# Substitutions in a Minibinder Against Cytidylate Kinase

The target is cytidylate kinase from Rhodospirillales.

Target sequence: MSKSAEIPKDEPRKPVITISRTIGSGGDEVAAQVAERLGIECYSAEILDEIAKRSKVSKKLMISLHEKNRRSGDAWLYSVLSGKHVSKDDYLHFLTLTIRRMSHMGGVICGRGGNIILADCDVLRVRITGSVEVCAKRIAMEDQSSMADAKKKVRDSNQSRGGFVWKMFGKRVNDPLNFDLTINTDSFADFGKVADIIVQALHSMGYGPPPK

Starting binder sequence: MSRRPLTREVREILEREARPVLDRYAAPSARDEAAMEELAAELVDLIERFRREYGASNEDLKQIFREAGQ

Computed backbone of the complex, before any changes:
């Protein structure tokens, strides 16, 4: 207690928001707008995936895991769980330390179980989600792809993100008890309004930018 | 609009700067608690510097770390 209390506190405390989101929900756009309005950074914790993807997984193991999980994008998760190059516990520990370090800097932290890692910290935990149908419509327009391809992309992403949270934390990615605020964006045309809601929630909880 | 994607030359510089940090993550010594904490701090400091000094987006950072980890 006493050593941490000697950290300079002259500057206003920067808020921390975790955002869990489904693809096509507008969650990344909302995260960027919240960060911009608050003058804080927006971190995508999925950047840390690129570290895990360096793991060399045998060609035979990759083929087996791909057949079970349908996507090569999940191969790093299976490498972590199989212990080939980085154990699950080592990766989880590194992820935890890195996300905690990001939270000390202040910011919007997206994905990779940030809401769980920071659950006992002074943070606003937000989930931004939407139906497969609406999320797929947005992705189909963005990618100029068919609705069938877009729905597959949404379902695969939901399964991958839910699988990560389940395997790493034993928790369901969409459990409302792991968030302070859940927003379904199906009826929102303007994601700026979603960002407004989050900023207001933050201010209501006593966080926010320096007084004017 | 002033935001620009990173040039190839800048990306290659940042990849070179990130590579030593990522190589230490892959090393067996990274299992030590103190080393892992230092590595996490160095990674966040790199991310902060890349964003502030070069305006690197999250997508730029993903690419930088992917290429530097090769």
């Amino acid at each position: 207690m006493s050593k941490s209390a000697e950290i300079p506190k002259d500057e206003p405390r920067k808020p921390v928001i975790t955002i869990s989101r489904t693809i096509g929900s507008g969650g990344d756009e909302v995260a960027a707008q919240v960060a911009e309005r608050l003058g804080i950074e927006c971190y995508s914790a999925e950047i840390l995936d690129e570290i895990a993807k360096r793991s060399k997984v045998s060609k035979k193991l990759m083929i087996s895991l791909h057949e079970k999980n349908r996507r090569s994008g999940d191969a790093w998760l299976y490498s972590v769980l199989s212990g080939k190059h980085v154990s699950k516990d080592d990766y989880l520990h590194f992820l935890t330390l890195t996300i905690r370090r990001m939270s000390h800097m202040g910011g919007v932290i997206c994905g990779r179980g940030g809401n769980i890692i920071l659950a006992d910290c002074d943070v606003l935990r937000v989930r931004i989600t939407g139906s497969v149908e609406v999320c797929a419509k947005r992705i189909a327009m963005e990618d100029q792809s068919s609705m069938a391809d877009a729905k597959k992309k949404v379902r695969d992403s939901n399964q991958s993100r839910g699988g990560f949270v389940w395997k790493m934390f034993g928790k369901r990615v969409n459990d409302p008890l792991n968030f302070d605020l859940t927003i379904n964006t199906d009826s929102f045309a303007d994601f700026g309004k979603v960002a407004d809601i989050i900023v207001q929630a933050l201010h209501s909880m006593g966080y926010g930018p320096p007084p004017k | 609009m002033s935001r620009r994607p990173l040039t190839r030359e800048v990306r290659e510089i940042l990849e070179r700067e990130a590579r030593p940090v990522l190589d230490r993550y892959a090393a067996p010594s990274a299992r030590d608690e103190a080393a892992m904490e230092e590595l996490a701090a160095e990674l966040v400091d790199l991310i902060e510097r890349f964003r502030r000094e070069y305006g690197a987006s999250n997508e730029d950072l993903k690419q930088i770390f992917r290429e530097a980890g090769q």

All structures and effects on binding described here come from a predictive model, not from laboratory measurement.

## Glu33Ala

The starting design is the first baseline. Its Glu33, in helix 2, lies against target His93 and hydrogen bonds to it. With alanine here, predicted binding is essentially unchanged, and the baseline stays. Ala33 only grazes His93, and binder Lys62 loses contact with target Glu46. The hydrogen bond appears dispensable in this setting.

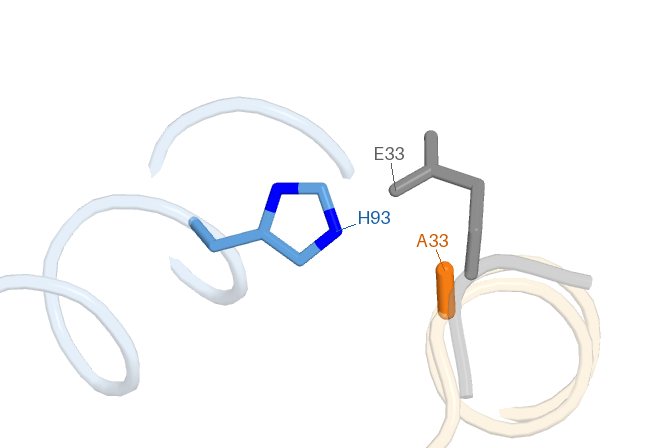
Glu33Ala beside target His93, with the old side chain in gray, the new one in orange and the target in blue. Only one of the repeated predictions is pictured each time, with dashes for its possible hydrogen bonds; the text counts only contacts that most of the models share.

## Phe65Arg

Phe65, in binder helix 3, rests on target Ile47. The arginine variant is expected to be a much weaker binder and is set aside. The model cannot place it reliably, so its contacts are unknown. A plausible cause is the cost of bringing a charged group against a hydrocarbon surface.

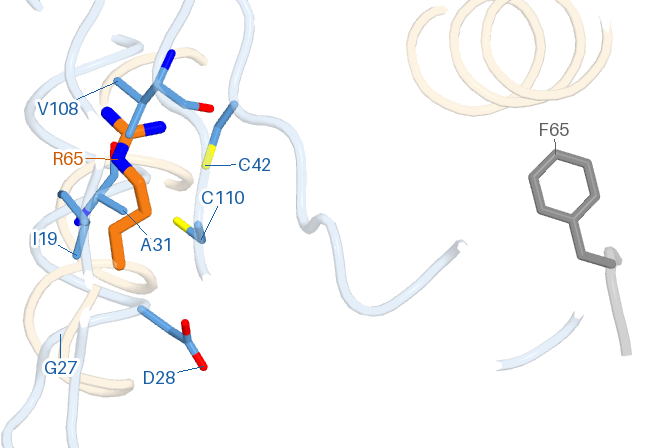
Phe65Arg superimposed on the baseline pose, with target residues including Ile19, Asp28 and Cys42.

## Ala40Glu and Leu43Phe

Both substitutions fall in binder helix 2, where Ala40 meets target Leu97 and Thr98, and Leu43 meets target Ile51 and Phe94. The pair ranks far lower and is dropped. No dependable complex emerges. Glutamate may bury a charge where only a methyl group sat, and phenylalanine may crowd its neighbors, but their effects cannot be separated.

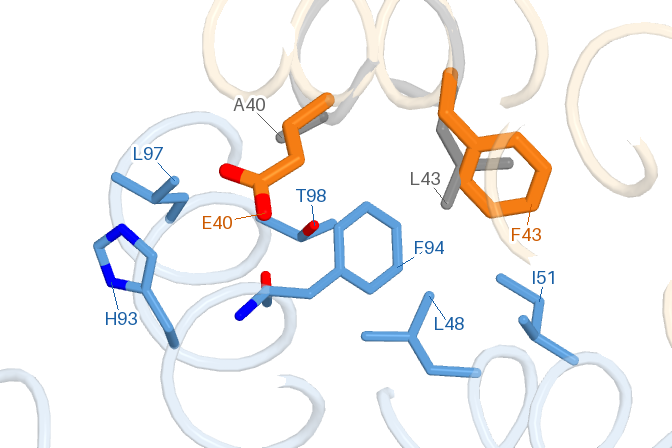
Ala40Glu and Leu43Phe overlaid on the baseline pose, with target Leu48, Ile51, His93, Phe94, Leu97 and Thr98.

## Glu37Pro and Ile47Thr

In the same helix, binder Glu37 touches target Leu97, and binder Ile47 touches target Tyr43. Predicted binding is greatly reduced, so neither substitution is kept. The docking is uncertain. Proline lacks the amide hydrogen that helps hold a helix together, while threonine offers an aromatic ring less nonpolar surface. Either could be responsible.

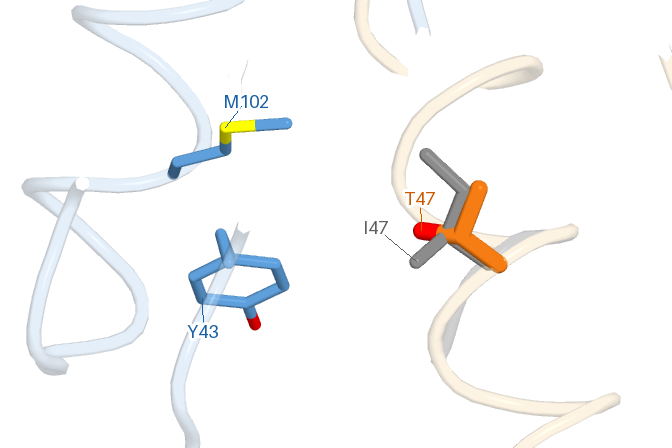
Binder Ile47Thr on the baseline pose, with target Tyr43 and Met102.

## Ile47Glu

Here binder Ile47, the partner of target Tyr43, changes alone. The result is a far poorer predicted binder with no settled orientation, and isoleucine stays. A carboxylate probably gives up water here without gaining a compensating partner. Both polar replacements are consistent with a preference for a hydrophobic side chain.

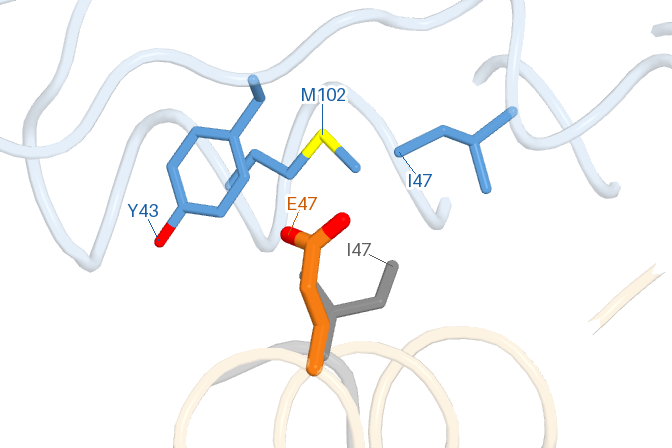
Binder Ile47Glu on the baseline pose, with target Tyr43, Ile47 and Met102.

## Glu48Leu and Asn58Met

Binder Glu48, in helix 2, contacts target Tyr43 and Met105 and hydrogen bonds to the tyrosine, but sits near the like charge of target Glu41. Binder Asn58, in helix 3, touches target Ser44 and hydrogen bonds to the backbone of target Cys42. The variant ranks lower and is not adopted. Its placement is unresolved. Neither new side chain can reproduce those hydrogen bonds, a loss that may outweigh any relief from repulsion.

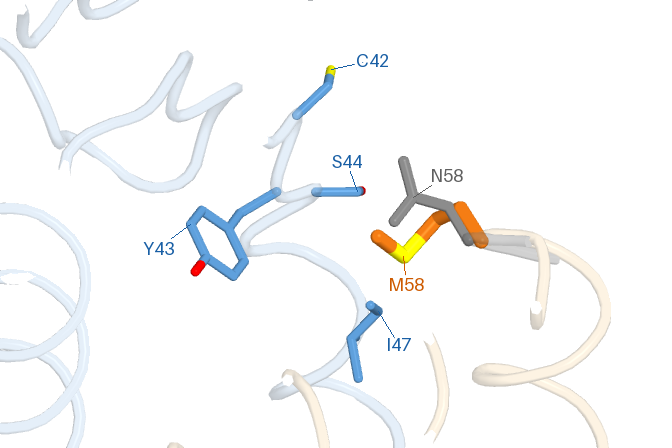
Asn58Met superimposed on the baseline pose, with target Cys42, Tyr43, Ser44 and Ile47.

## Glu37Tyr

Tyrosine replaces the helix 2 glutamate that lies against target Leu97. Predicted binding is sharply reduced, and the baseline holds. An aromatic ring might seem a natural partner for leucine, but no trustworthy complex is available to explain the result. Glutamate may suit the helix better than either tyrosine or proline.

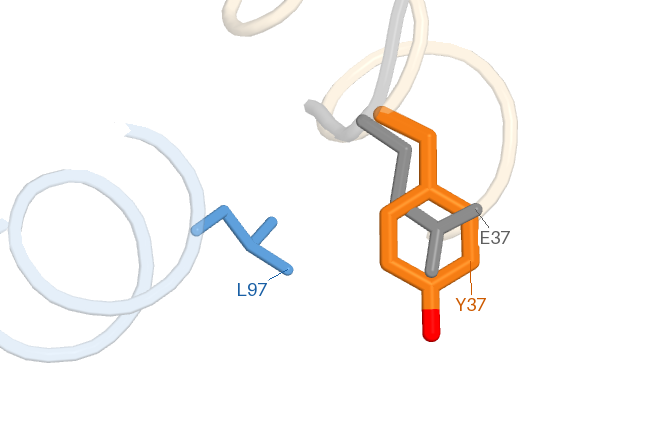
Glu37Tyr overlaid on the baseline pose, beside target Leu97.

## Tyr25Val and Val44Pro

Tyr25, in binder helix 1, covers target Ile51 and Phe94, while Val44, in helix 2, meets target Arg101 and Met102. This variant is expected to be a far weaker binder and is discarded. The model finds no convincing arrangement. Valine has less reach than tyrosine, and proline may distort the main contact helix, though neither effect is isolated.

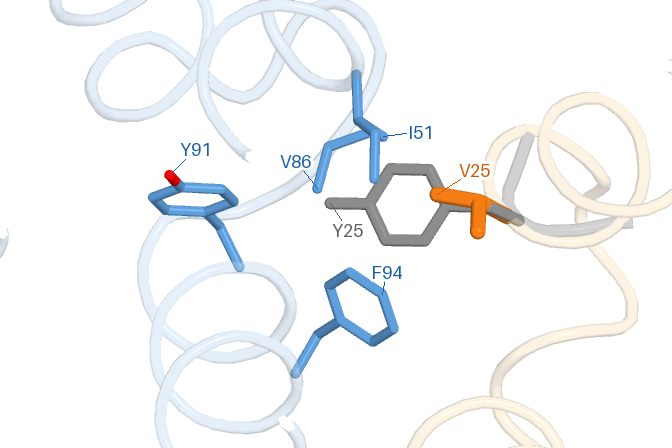
Tyr25Val on the baseline pose, with target Ile51, Val86, Tyr91 and Phe94.

## Asn58Val

Binder Asn58, which hydrogen bonds to the backbone of target Cys42, now changes by itself. Valine makes a poorer predicted binder, so asparagine remains. The new contacts are uncertain, but valine has no polar side-chain group to offer that backbone. The same deficit could account for the earlier variant containing Met58.

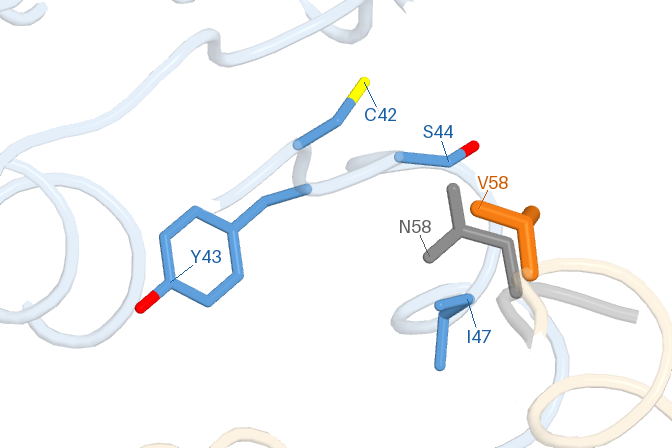
Asn58Val with target Cys42, Tyr43, Ser44 and Ile47.

## Glu48Arg

This substitution reverses the charge of binder Glu48, which touches target Tyr43 and Met105 close to target Glu41. Predicted binding is improved, and the variant becomes the baseline.

Arg48 preserves both contacts and the hydrogen bond to Tyr43, and it now lies against Glu41. Removing repulsion while keeping a hydrogen-bonding group is the likely benefit. The gain comes despite three lost interactions: binder Met36 with target Leu97, binder Lys62 with target Glu46, and the backbone of binder Gly69 with target Arg54.

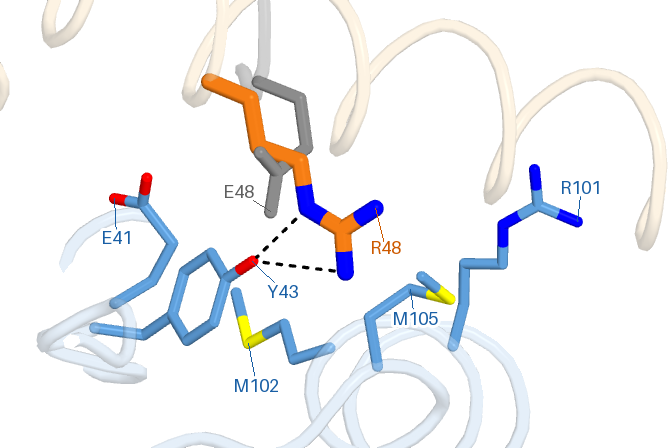
Glu48Arg with target Glu41, Tyr43, Arg101, Met102 and Met105.

## Arg31Tyr and Met36Ile

In the new baseline, binder loop residue Arg31 forms a salt bridge with target Asp90 and also touches the positively charged target Lys56. Met36, in helix 2, rests on target His93 and Phe94. The double substitution ranks lower and is left behind. Ile36 keeps both contacts and adds target Leu97, whereas Tyr31 finds no lasting partner. The missing salt bridge may matter, although a branched isoleucine could also suit the helix less well.

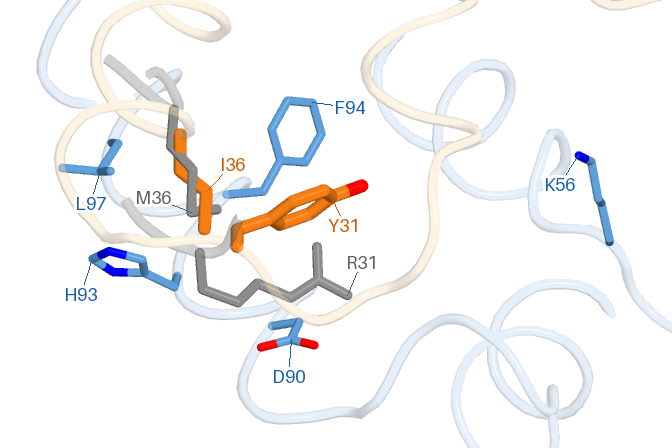
Met36Ile and Arg31Tyr with target Lys56, Asp90, His93, Phe94 and Leu97.

## Arg31Glu and Glu33Gln

Binder Arg31 pairs with target Asp90, and binder Glu33 hydrogen bonds to target His93. Changing both gives a much poorer predicted binder, which is not retained. Its position on the target is ill defined. Since alanine was tolerated at position 33, repulsion between Glu31 and Asp90 is a reasonable suspect, but a contribution from glutamine cannot be excluded.

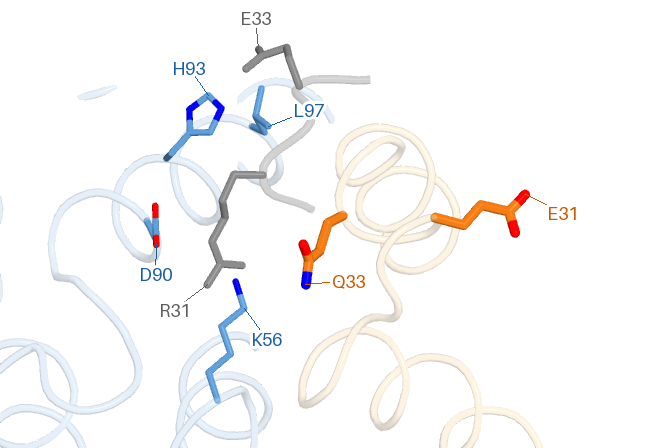
Glu33Gln and Arg31Glu on the baseline pose, with target Lys56, Asp90, His93 and Leu97.

## Tyr25Trp and Asp45Gln

Binder Tyr25 lies over target Ile51 and Phe94, and Asp45, in helix 2, forms a salt bridge with target Arg101. The variant ranks about level with the baseline and does not replace it.

Trp25 keeps both hydrophobic contacts and hydrogen bonds to the Ile51 backbone. Gln45 gives up the salt bridge and merely brushes target Met105. Elsewhere, hydrogen bonds form from binder Asn58 to the target Ser44 backbone and from the binder Gly69 backbone to target Arg54, while binder Met36 leaves Phe94. These gains and losses may cancel, or each may be small.

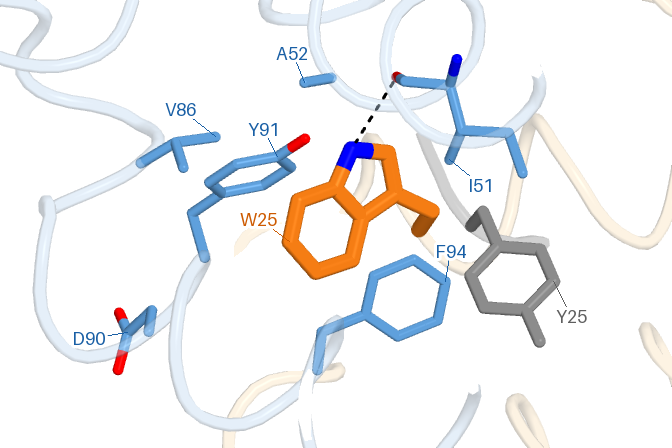
Tyr25Trp with target residues including Ile51, Ala52 and Phe94.

## Arg51Asn and Phe65Ala

Arg51, in binder helix 2, makes a salt bridge with target Glu41 and a hydrogen bond to the target Cys42 backbone. In this baseline, binder Phe65 touches target Ile47, Glu50 and Ile51. Predicted binding is about the same, and the substitutions are not carried forward.

Asn51 hydrogen bonds to Glu41, while Ala65 hardly reaches the target. Binder Leu61 and Arg66 lose their contacts with target Ile47 and Glu50, respectively. However, binder Ile47 now meets target Ile47, and binder Asn58 gains target Tyr43 and a hydrogen bond to the Ser44 backbone. This adjustment may compensate, suggesting that Phe65Arg suffers more from the arginine than from the missing ring.

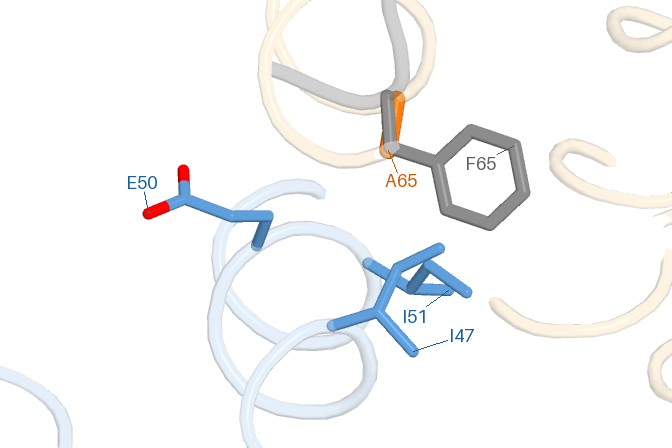
Phe65Ala with target Ile47, Glu50 and Ile51.

## Lys62Tyr

Lys62, in binder helix 3, leans on target Ile47. With tyrosine in its place, the design ranks far lower, so lysine is kept. No reliable binding geometry is found. A flexible, positive side chain probably suits the neighborhood of target Glu46 and Glu50 better than a rigid, neutral ring.

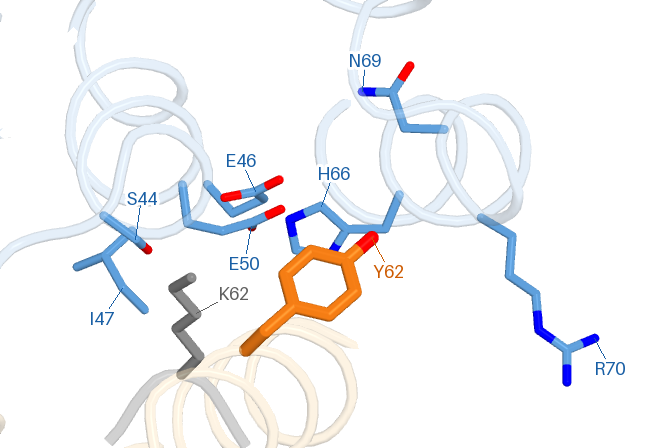
Lys62Tyr with target residues including Ser44, Glu46, Ile47 and Glu50.

## Val10Glu and Val21Phe

Both valines belong to binder helix 1, and neither makes sustained contact with the target. The variant is expected to be a much stronger binder and becomes the baseline, with Arg48 retained.

Glu10 still has no steady partner, but Phe21 reaches target Ile51 and Phe94. Binder Met36, Ala40 and Leu43 gain contacts with target Asp90, Phe94 and Leu48, respectively. The salt bridges of binder Arg31 and Asp45 disappear, as does a backbone hydrogen bond from binder Ala68 to target Arg54. Fuller burial of the hydrophobic patch is an attractive explanation, but the credit belongs to the pair because neither substitution is tested alone.

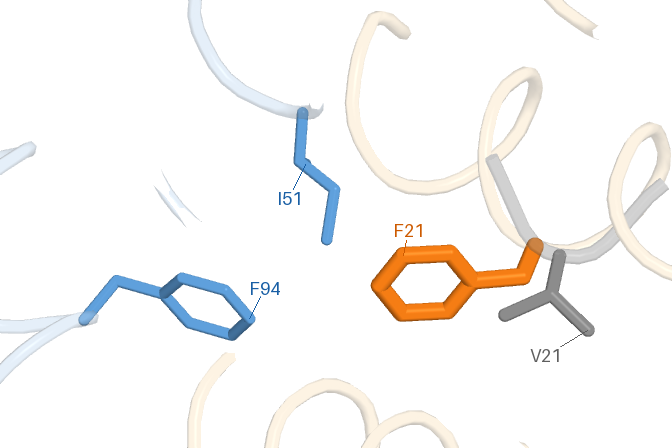
Val21Phe with target Ile51 and Phe94.

## Glu33Leu

Binder Glu33 still hydrogen bonds to target His93 in this baseline. With leucine, predicted binding is greatly reduced, and glutamate stays. Leu33 only skims target Leu97, and binder Met36 loses His93, although binder Arg31 regains its salt bridge and Lys62 again touches target Glu46. Given the neutral alanine result, the missing hydrogen bond is an incomplete explanation. Leucine may disturb local packing, or this baseline may depend more on His93.

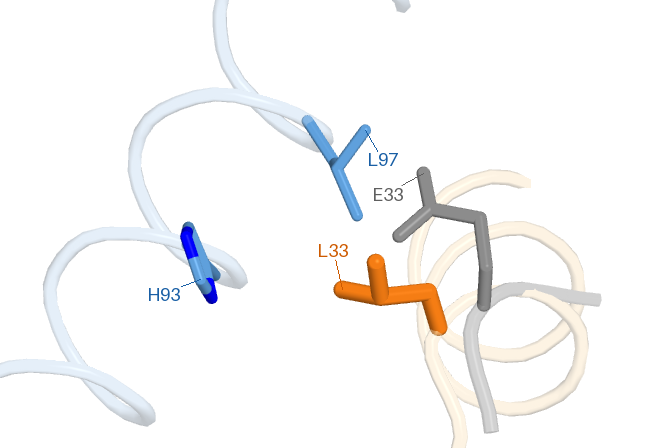
Glu33Leu with target His93 and Leu97.

## Val44Ser

Val44, in binder helix 2, nestles among target Tyr43, Arg101 and Met102. Serine makes a far poorer predicted binder and is not adopted. The model cannot settle on a complex. A small hydroxyl side chain probably leaves this largely nonpolar space underfilled.

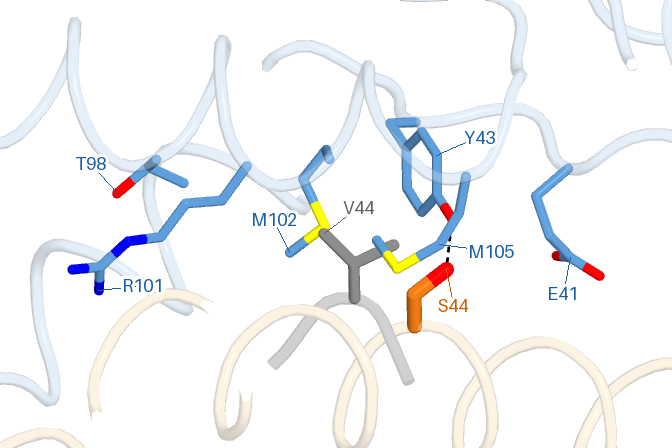
Val44Ser with target residues including Tyr43, Arg101 and Met102.

## What the predictions favor

The best design combines Val10Glu, Val21Phe and Glu48Arg. It ranks far higher than the start, and its interface is predicted with confidence.

Final binder sequence: MSRRPLTREEREILEREARPFLDRYAAPSARDEAAMEELAAELVDLIRRFRREYGASNEDLKQIFREAGQ

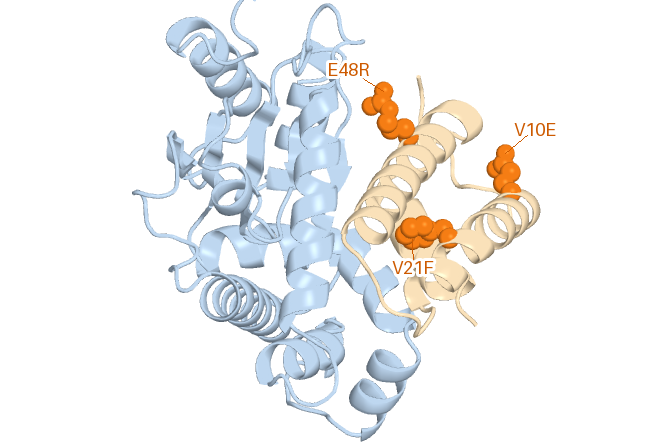
The final complex, with the target in pale blue, the binder in pale orange and the side chains that differ from the start as orange spheres.

The predictions favor broad hydrophobic coverage of target Ile51 and Phe94, supplied by aromatic residues at binder positions 21 and 25 together with Leu39 and Leu43. Along binder helix 2, they favor nonpolar Val44 and Ile47 against target Tyr43, and probably a small residue at position 40 against target Leu97 and Thr98. Binder Leu61 and Phe65 cover target Ile47, although the ring can be spared when Arg51Asn accompanies its removal.

Around this core, the preferred side chains complement the target's polar groups. Binder Arg48 and Arg51 face target Glu41, binder Lys62 and Arg66 pair with target Glu46 and Glu50, and binder Asn58 hydrogen bonds to the target Cys42 backbone. Salt bridges to target Asp90 and Arg101 appear optional, since the best design lacks both.

The predictions argue against polar replacements at binder positions 44 and 47, arginine at 65, nonpolar residues at 58, leucine at 33, and tyrosine at 37 or 62. Proline within helix 2 and glutamate at 31 or 40 also look unfavorable, though that evidence comes only from paired substitutions.